# An antibody Fv at the surface of a clostridial transposase

The starting design is an antibody Fv that sits with both chains against a transposase from Clostridia. All structures and binding changes described here are computed predictions, not observations.

Target: MRIWGKVIKNNKIIKDEVVISDGEGSYQDNLKLCIKELCYKLDISKPYWLPPNVKEYNRRRKTTFNENHFIDEIDFDKFIIEEISSEEN

Starting design: VH: EVQLVESGGGLVQPGGSLRLSCAASGFTISRSVVSWVRQAPGKGLEWVSVIDRNGDIYYADSVKGRFTISRHNSKNTLYLQMNSLRAEDTAVYYCARRYEGLDVWGQGTTVTVSS VL: DIVMTQSPSFLSASVGDRVTITCRASQGFLPDSAWYQQKPGKAPKLLIYADDTLQSGVPSRFSGSGSGTEFTLTISSLQPEDFATYYCQQQVNMFIITFGQGTKLEIK

Modelled complex:
């Protein structure tokens, strides 16, 4: 599993990371680990999933979080996650 | 230096009213998520109510319609107005700040509802 | 609504033992957990959040894990000061939380 995380401010990507989890757990277990690592590397709080995010991700393997998905105040506009295809040299 | 202090607990008759206060210091209550959590004697923890940074309010079903959470930003204080009190509302009432988990707790204030 | 089932309700163990407390959520998408210690007459104290992250000042003998909707708290070598009641916690949604019924840990 390869997940791309992007932090957006003023319609620009201000930071991004790609994380990989090939653990033995379920898809959801691996996704949870990827999001935790993304948030650690990007130095942001973990977003909370609302029902629209779950539906969007199950359909598109991509979802967008905004200030309404964070307990703490944020200094960016959006956090976008997307599962991407493996592309290795 | 981060601290929460509850007050306003006491003995009250069934059907009565009581107002609890939670004074915050070392952080700004209007920029935080602070909850009320209660614990009946010899029982576990029960979440009661929260007000979020945007002023949106949530209640446990057991208190909905009887309890009102509010805050006074200039006093840096959270309130819980409790009306139509019942014996099962007897508990220690805590306020607790949520960061990732509930990282800061007050000492609690005791509410006893008895004839 | 999410129901938290915590087990065991009561645990008696000796100093130096490894103990494990389990909590199960009835449902949830990517759920995670927090764990609290409460001593008699005191407010709860946060031990672990986000399944496995130790709160500052918590001894390293405490650890947590989560897989699916099952979460565990482990004390690797029980100390006399670990006599307490332990609660798991999960959010029902972003701001609404629920607690397990608690586990009373007694030291022999």
């Amino acid at each position: 599993m390869r997940i791309w995380g992007k932090v957006i401010k003023n319609n620009k990507i201000i930071k991004d990371e790609v994380v990989i989890s090939d653990g033995e757990g379920s898809y959801q277990d691996n996704l949870k680990l990827c999001i935790k690592e993304l948030c650690y590397k990007l130095d942001i709080s973990k977003p909370y999933w609302l029902p629209p995010n779950v539906k969007e991700y199950n359909r598109r393997r991509k979802t967008t979080f905004n200030e309404n998905h964070f307990i703490d105040e944020i200094d960016f506009d959006k956090f976008i996650i997307e599962e991407i295809s493996s592309e290795e040299n | 230096e981060v601290q929460l202090v509850e007050s306003g607990g006491g003995l009250v008759q069934p059907g009565g009213s009581l107002r609890l206060s939670c004074a915050a210091s070392g952080f700004t209550i209007s920029r935080s998520v602070v909850s009320w959590v209660r614990q009946a004697p010899g029982k576990g923890l029960e979440w009661v109510s929260v007000i979020d940074r945007n002023g949106d309010i949530y209640y446990a079903d057991s208190v909905k319609g009887r309890f009102t959470i509010s805050r006074h930003n200039s006093k840096n204080t959270l309130y819980l107005q409790m009306n139509s009190l019942r014996a099962e509302d007897t508990a220690v009432y805590y306020c607790a700040r949520r960061y990732e988990g509930l990282d800061v707790w007050g000492q609690g204030t005791t509410v006893t509802v008895s004839s | 609504d999410i129901v938290m089932t915590q087990s065991p309700s009561f645990l008696s163990a000796s100093v130096g033992d490894r103990v494990t407390i389990t909590c199960r959520a009835s449902q949830g998408f990517l759920p995670d957990s927090a764990w609290y210690q409460q001593k008699p007459g005191k407010a709860p104290k946060l031990l672990i959040y986000a399944d496995d992250t130790l709160q500052s000042g918590v001894p390293s003998r405490f650890s947590g894990s989560g897989s699916g909707t099952e979460f565990t708290l482990t004390i690797s070598s029980l100390q006399p000061e670990d006599f307490a009641t332990y609660y798991c916690q999960q959010q029902v949604n972003m701001f609404i939380i629920t607690f397990g019924q608690g586990t009373k840990l007694e030291i022999k």

Binder residues are marked HC (heavy chain) or LC (light chain) and numbered sequentially along each chain. Unmarked residues belong to the target.

The light chain meets three target lysines with acidic side chains: LC D32 pairs with K46, LC D51 with K32, and LC D52 with K36. Nearby, LC F29 and LC L30 rest against W49. The heavy chain covers the target loop from F70 to E73, and HC R98 hydrogen-bonds to Y48.

## The heavy-chain loops and their light-chain neighbours

Design 1 combines HC R98K with LC D51N, and predicted binding is greatly reduced. No reliable bound structure emerges, so any explanation is an inference. Lysine may not reproduce arginine's hydrogen bond to Y48, and neutral asparagine cannot keep the salt bridge to K32.

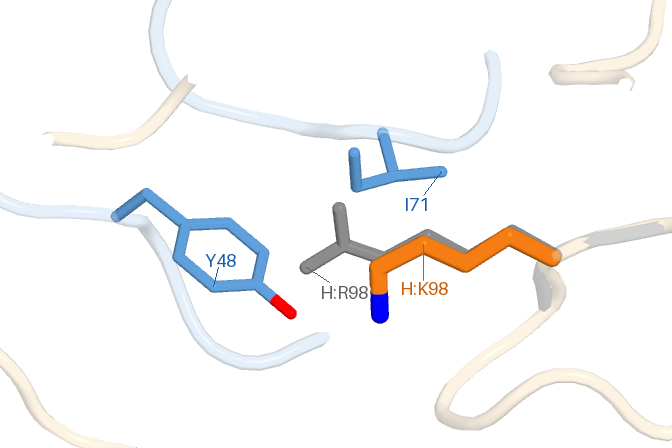
HC R98K is overlaid on the earlier pose near Y48 and I71, with the old side chain gray, the new one orange and target residues blue. Here and below, any dashes link polar atoms that lie close in one sampled model; the text counts only contacts that most of the models share.

With HC Y99N and LC Q91H, design 2 leaves predicted binding essentially unchanged. Asparagine gives up most of the tyrosine's contact with D72, while histidine lies closer against Y48 than glutamine does. These effects may offset each other. The starting design remains the current lead.

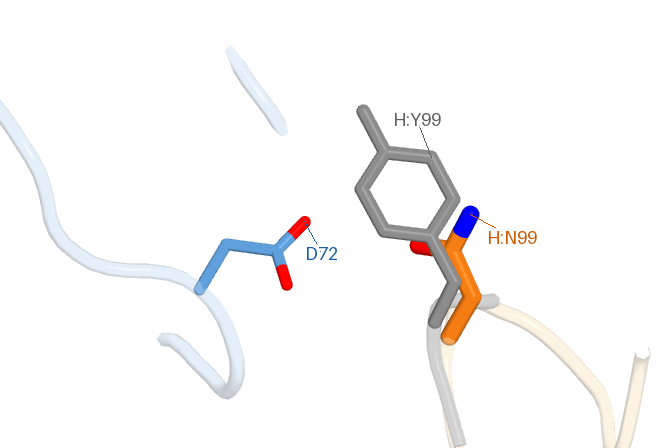
HC Y99N is shown beside target D72.

Design 3, HC N54S alone, is predicted to diminish binding. The asparagine only grazes N68, and the variant cannot be placed with confidence. Serine may be too short to reach, though so faint a contact hardly explains the loss.

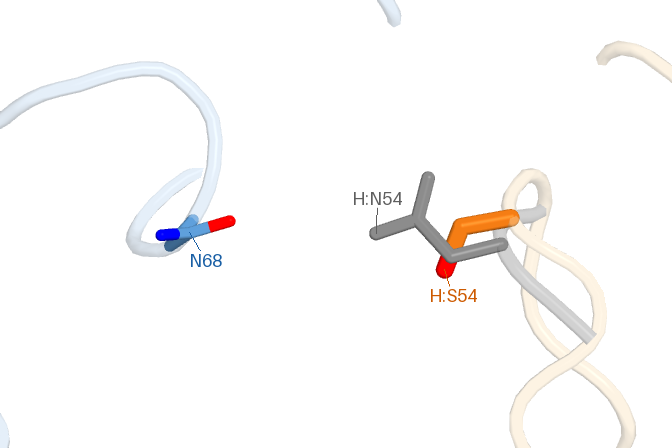
HC N54S is shown beside target N68.

In design 4, HC R98N and LC D51I make the modelled interaction much weaker. The binding geometry is uncertain, but the same bonds are at stake as in design 1. Asparagine has less reach toward Y48, and isoleucine offers K32 no charge. Either change could be responsible.

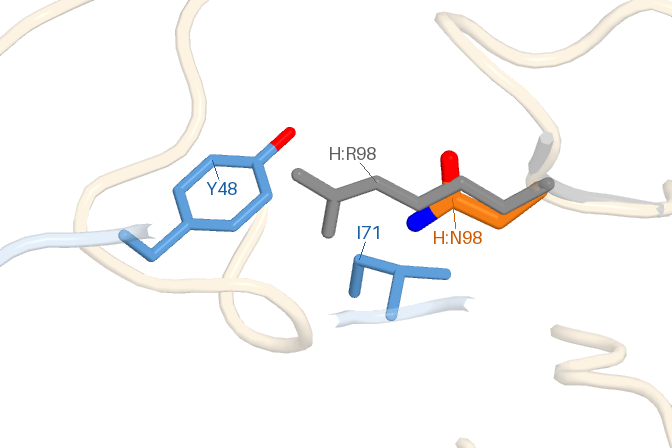
HC R98N is overlaid on the earlier pose near target Y48 and I71.

## The light chain around Y48 and W49

Design 5 carries LC D32N and LC Q91G, which are predicted to diminish binding sharply. No dependable complex results. Replacing the acid with an amide removes the charge that pairs with K46, while glycine drops a slight contact with Y48 and may loosen CDR-L3.

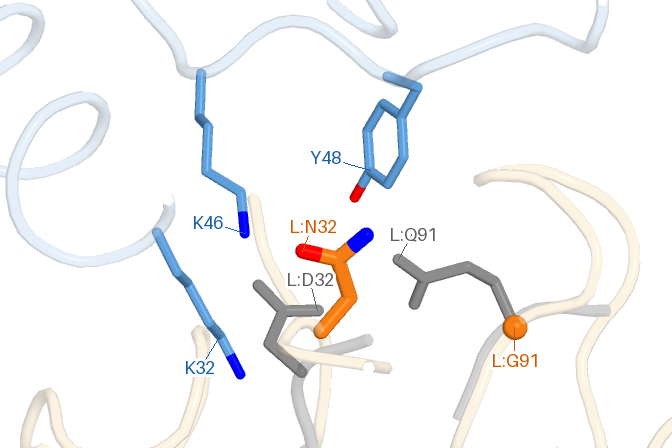
LC D32N and LC Q91G are overlaid on the earlier pose near target K32, K46 and Y48.

Design 6 makes the single change LC N93D, and predicted binding is improved. The asparagine has no consistent partner, and the aspartate only brushes Y48, so direct contacts explain little. Extra negative charge may suit this lysine-bearing surface. This design becomes the current lead.

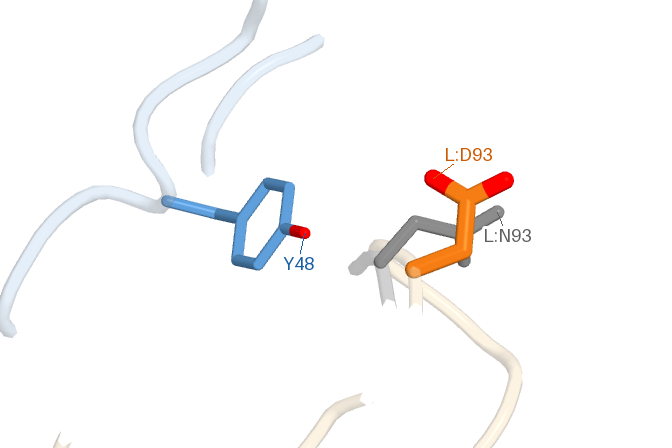
LC N93D is shown beside target Y48.

When design 7 adds LC L30F and LC D51L, the modelled interaction gets far weaker. In the current lead, LC L30 nestles among Q28, L31 and W49; the variant has no trustworthy placement. A ring may crowd that site, and the charge facing K32 is again removed.

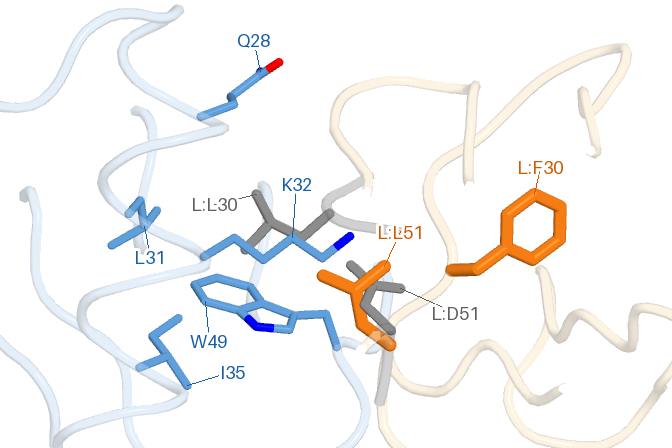
LC L30F and LC D51L are overlaid on the earlier pose near target Q28, L31, K32 and W49.

Design 8 introduces HC R53Y and LC L30Y, and predicted binding falls steeply. HC R53 donates hydrogen bonds to the backbone of F70 and I71, an arrangement tyrosine probably cannot copy. The other tyrosine may be too bulky beside W49. Without a credible bound structure, both ideas remain tentative.

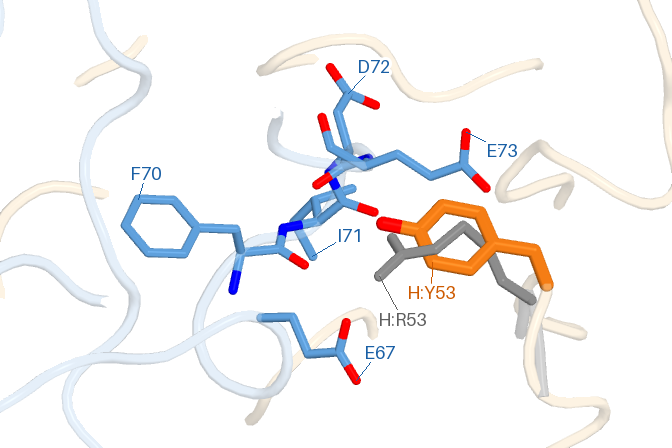
HC R53Y is overlaid on the earlier pose near target E67 and F70 to E73.

Design 9 pairs LC L30F with LC Q91M, and predicted binding is again greatly reduced. The changes replace the leucine against W49 and a glutamine that now rests on Y48, leaving the complex unresolved. Every design with a ring at LC position 30 fares badly, which suggests a size limit, although none isolates that change.

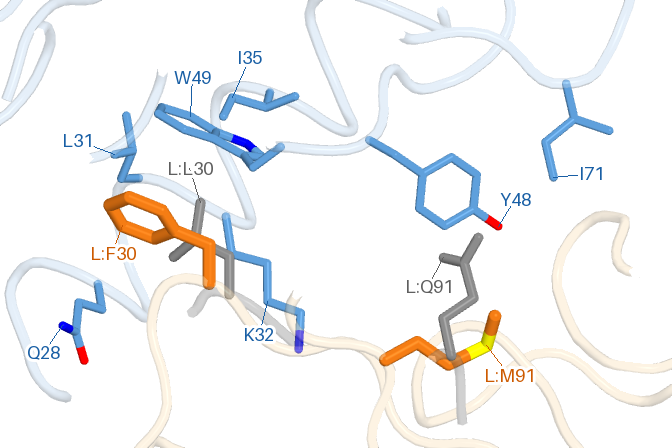
LC L30F and LC Q91M are shown with target residues including L31, Y48 and W49.

## The I71 loop and the lysine patch

In design 10, HC R31H and HC R98M leave predicted binding about the same. Histidine makes fuller contact with E73, and methionine lies against I71, as HC R98 does in the current lead. A positive charge at HC position 98 therefore seems dispensable here. Neither change is kept.

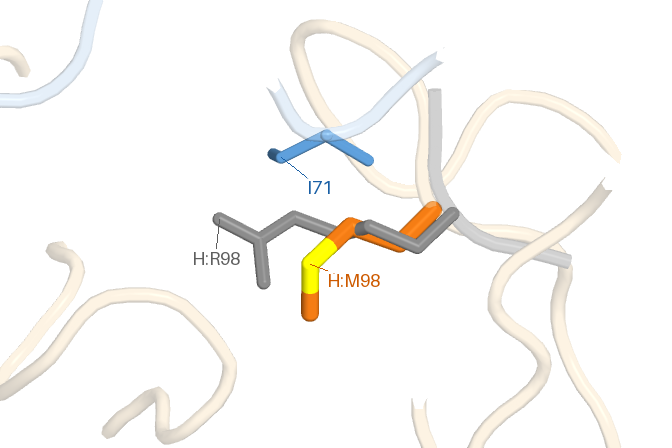
HC R98M is shown beside target I71.

Design 11, LC A50Y, is predicted to boost binding. Alanine contributes a hydrogen bond to K36 through its own backbone. Tyrosine instead lies along K46 and hydrogen-bonds to that residue's backbone. The gain plausibly arises because a ring can cover lysine's hydrocarbon stem while the hydroxyl finds a polar partner. The change joins LC N93D in the current lead.

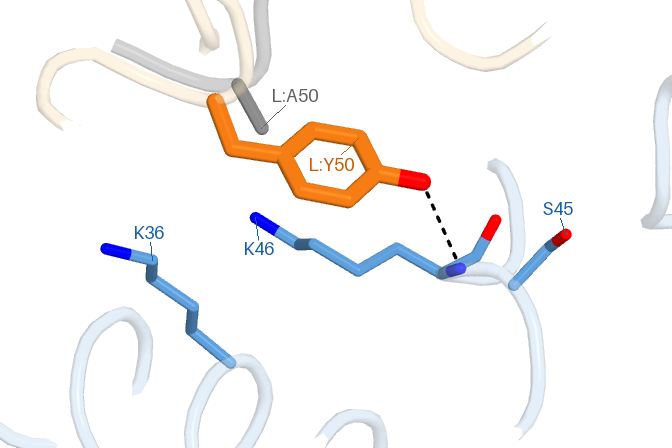
LC A50Y is shown with target K36, S45 and K46.

With HC Y99R and LC F29Y in design 12, the modelled interaction gets stronger. Arginine preserves the contact with D72 and adds a salt bridge to it, while the new tyrosine retains phenylalanine's contacts with W49 and V54. The charge pair is an attractive explanation, but neither change is tested alone. Both are carried forward.

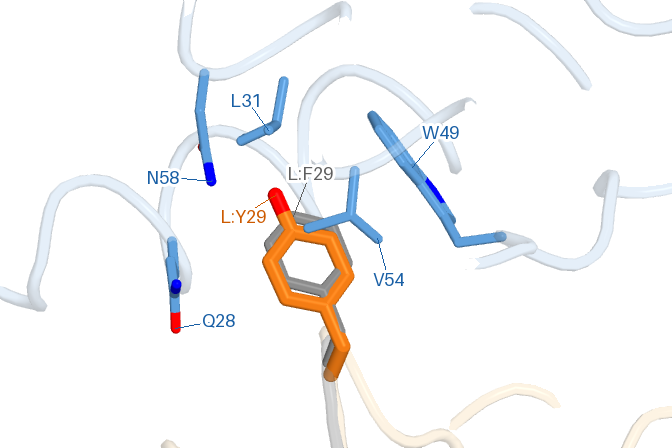
LC F29Y is shown with target residues including W49, V54 and N58.

Design 13 makes only HC R98V, and predicted binding is greatly reduced. Valine still touches I71, and HC R53 even gains contact there, so the contacts do not account for the loss. Since methionine is tolerated in design 10, this position may need a long, flexible side chain rather than a short, branched one.

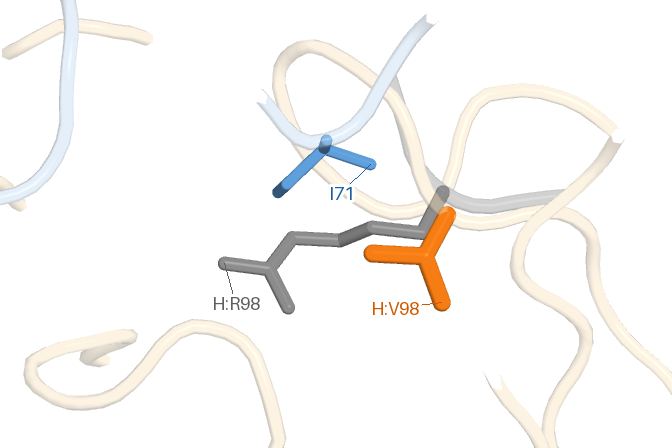
HC R98V is shown beside target I71.

LC D32E, in design 14, leaves the modelled interaction about as strong as before. In the current lead, aspartate forms salt bridges with both K32 and K46. Glutamate keeps the K46 bridge but merely touches K32, while LC Y29 gains contact with Q28. Either acid appears adequate, and aspartate stays.

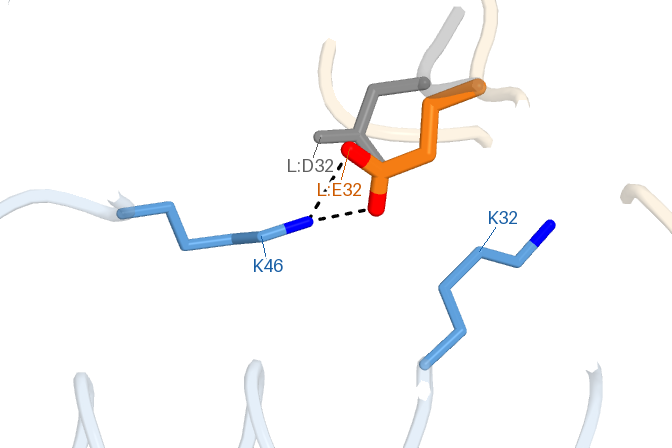
LC D32E is shown with target K32 and K46.

## Where the chains meet over Y48 and I71

Design 15 tries LC Q91T, and predicted binding is effectively unchanged. The shorter threonine loses most of glutamine's contact with Y48, which suggests that this contact contributes little. The current lead keeps its glutamine.

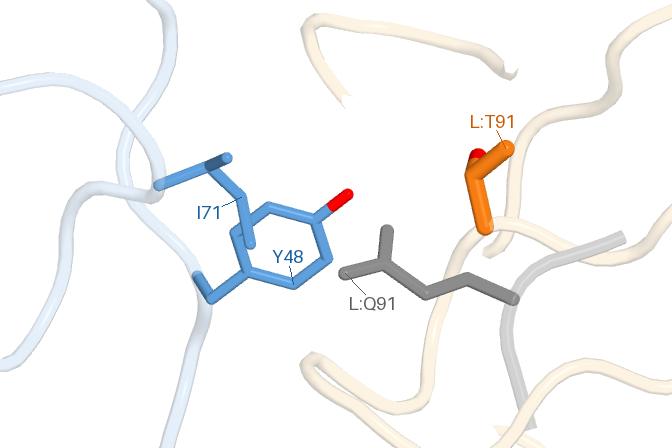
LC Q91T is shown with target Y48 and I71.

Design 16 combines HC V33Y with LC V92E, and predicted binding is improved. Like the valines they replace, tyrosine rests on I71 and glutamate only skims Y48. The differences appear elsewhere: HC R98 settles against Y48 with a hydrogen bond, and LC Y29 gains one to N58. Meanwhile, HC R53 loses a hydrogen bond to the D72 backbone, LC D32 its bridge to K32, and LC Q91 its packing against Y48. The benefit may come from a small shift of the whole interface, and it cannot be assigned to either change. Both are kept.

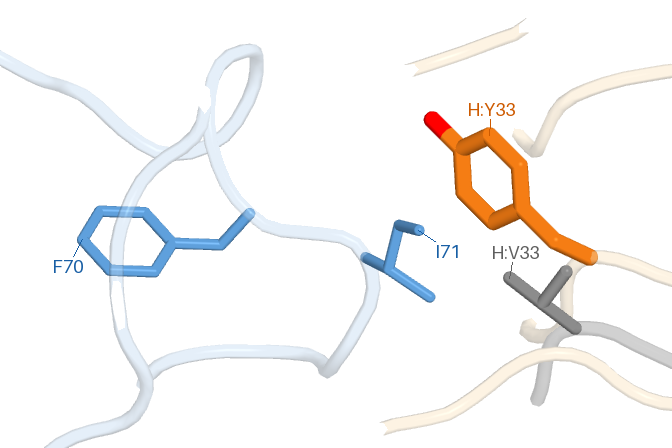
HC V33Y is shown with target F70 and I71.

## The interface as a whole

Design 16 is the best overall, with predicted binding far stronger than at the start. It carries HC V33Y, HC Y99R, LC F29Y, LC A50Y, LC V92E and LC N93D, and its interface is modelled with confidence.

Final design: VH: EVQLVESGGGLVQPGGSLRLSCAASGFTISRSYVSWVRQAPGKGLEWVSVIDRNGDIYYADSVKGRFTISRHNSKNTLYLQMNSLRAEDTAVYYCARRREGLDVWGQGTTVTVSS VL: DIVMTQSPSFLSASVGDRVTITCRASQGYLPDSAWYQQKPGKAPKLLIYYDDTLQSGVPSRFSGSGSGTEFTLTISSLQPEDFATYYCQQQEDMFIITFGQGTKLEIK

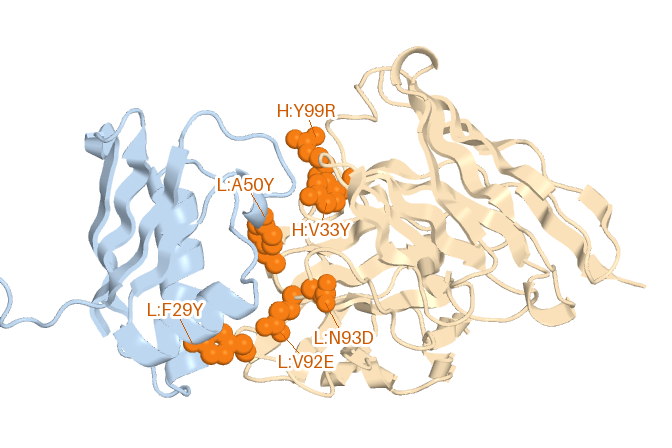
The final complex shows the target in pale blue, the binder in pale orange and the side chains that differ from the start as orange spheres.

The predictions favor a binder that matches two oppositely charged regions. Acids at LC positions 32, 51 and 52 face K46, K32 and K36. On the acidic loop, HC R99 pairs with D72, while HC R53 holds the neighbouring backbone and HC N54 hydrogen-bonds to N68.

For packing, they favor tyrosine at LC position 50 along K46, an aromatic ring at LC position 29 with leucine beside it against W49, and a long side chain at HC position 98 over Y48 and I71. HC Y33 and the unvaried LC M94 also cover I71. Aspartate is preferred at LC position 93 despite little direct contact.

The clearest changes to avoid are valine at HC position 98 and serine at HC position 54, each of which reduces predicted binding by itself. Paired changes also argue, less conclusively, against neutralizing LC D32 or LC D51 and against replacing LC L30 or HC R53 with an aromatic residue.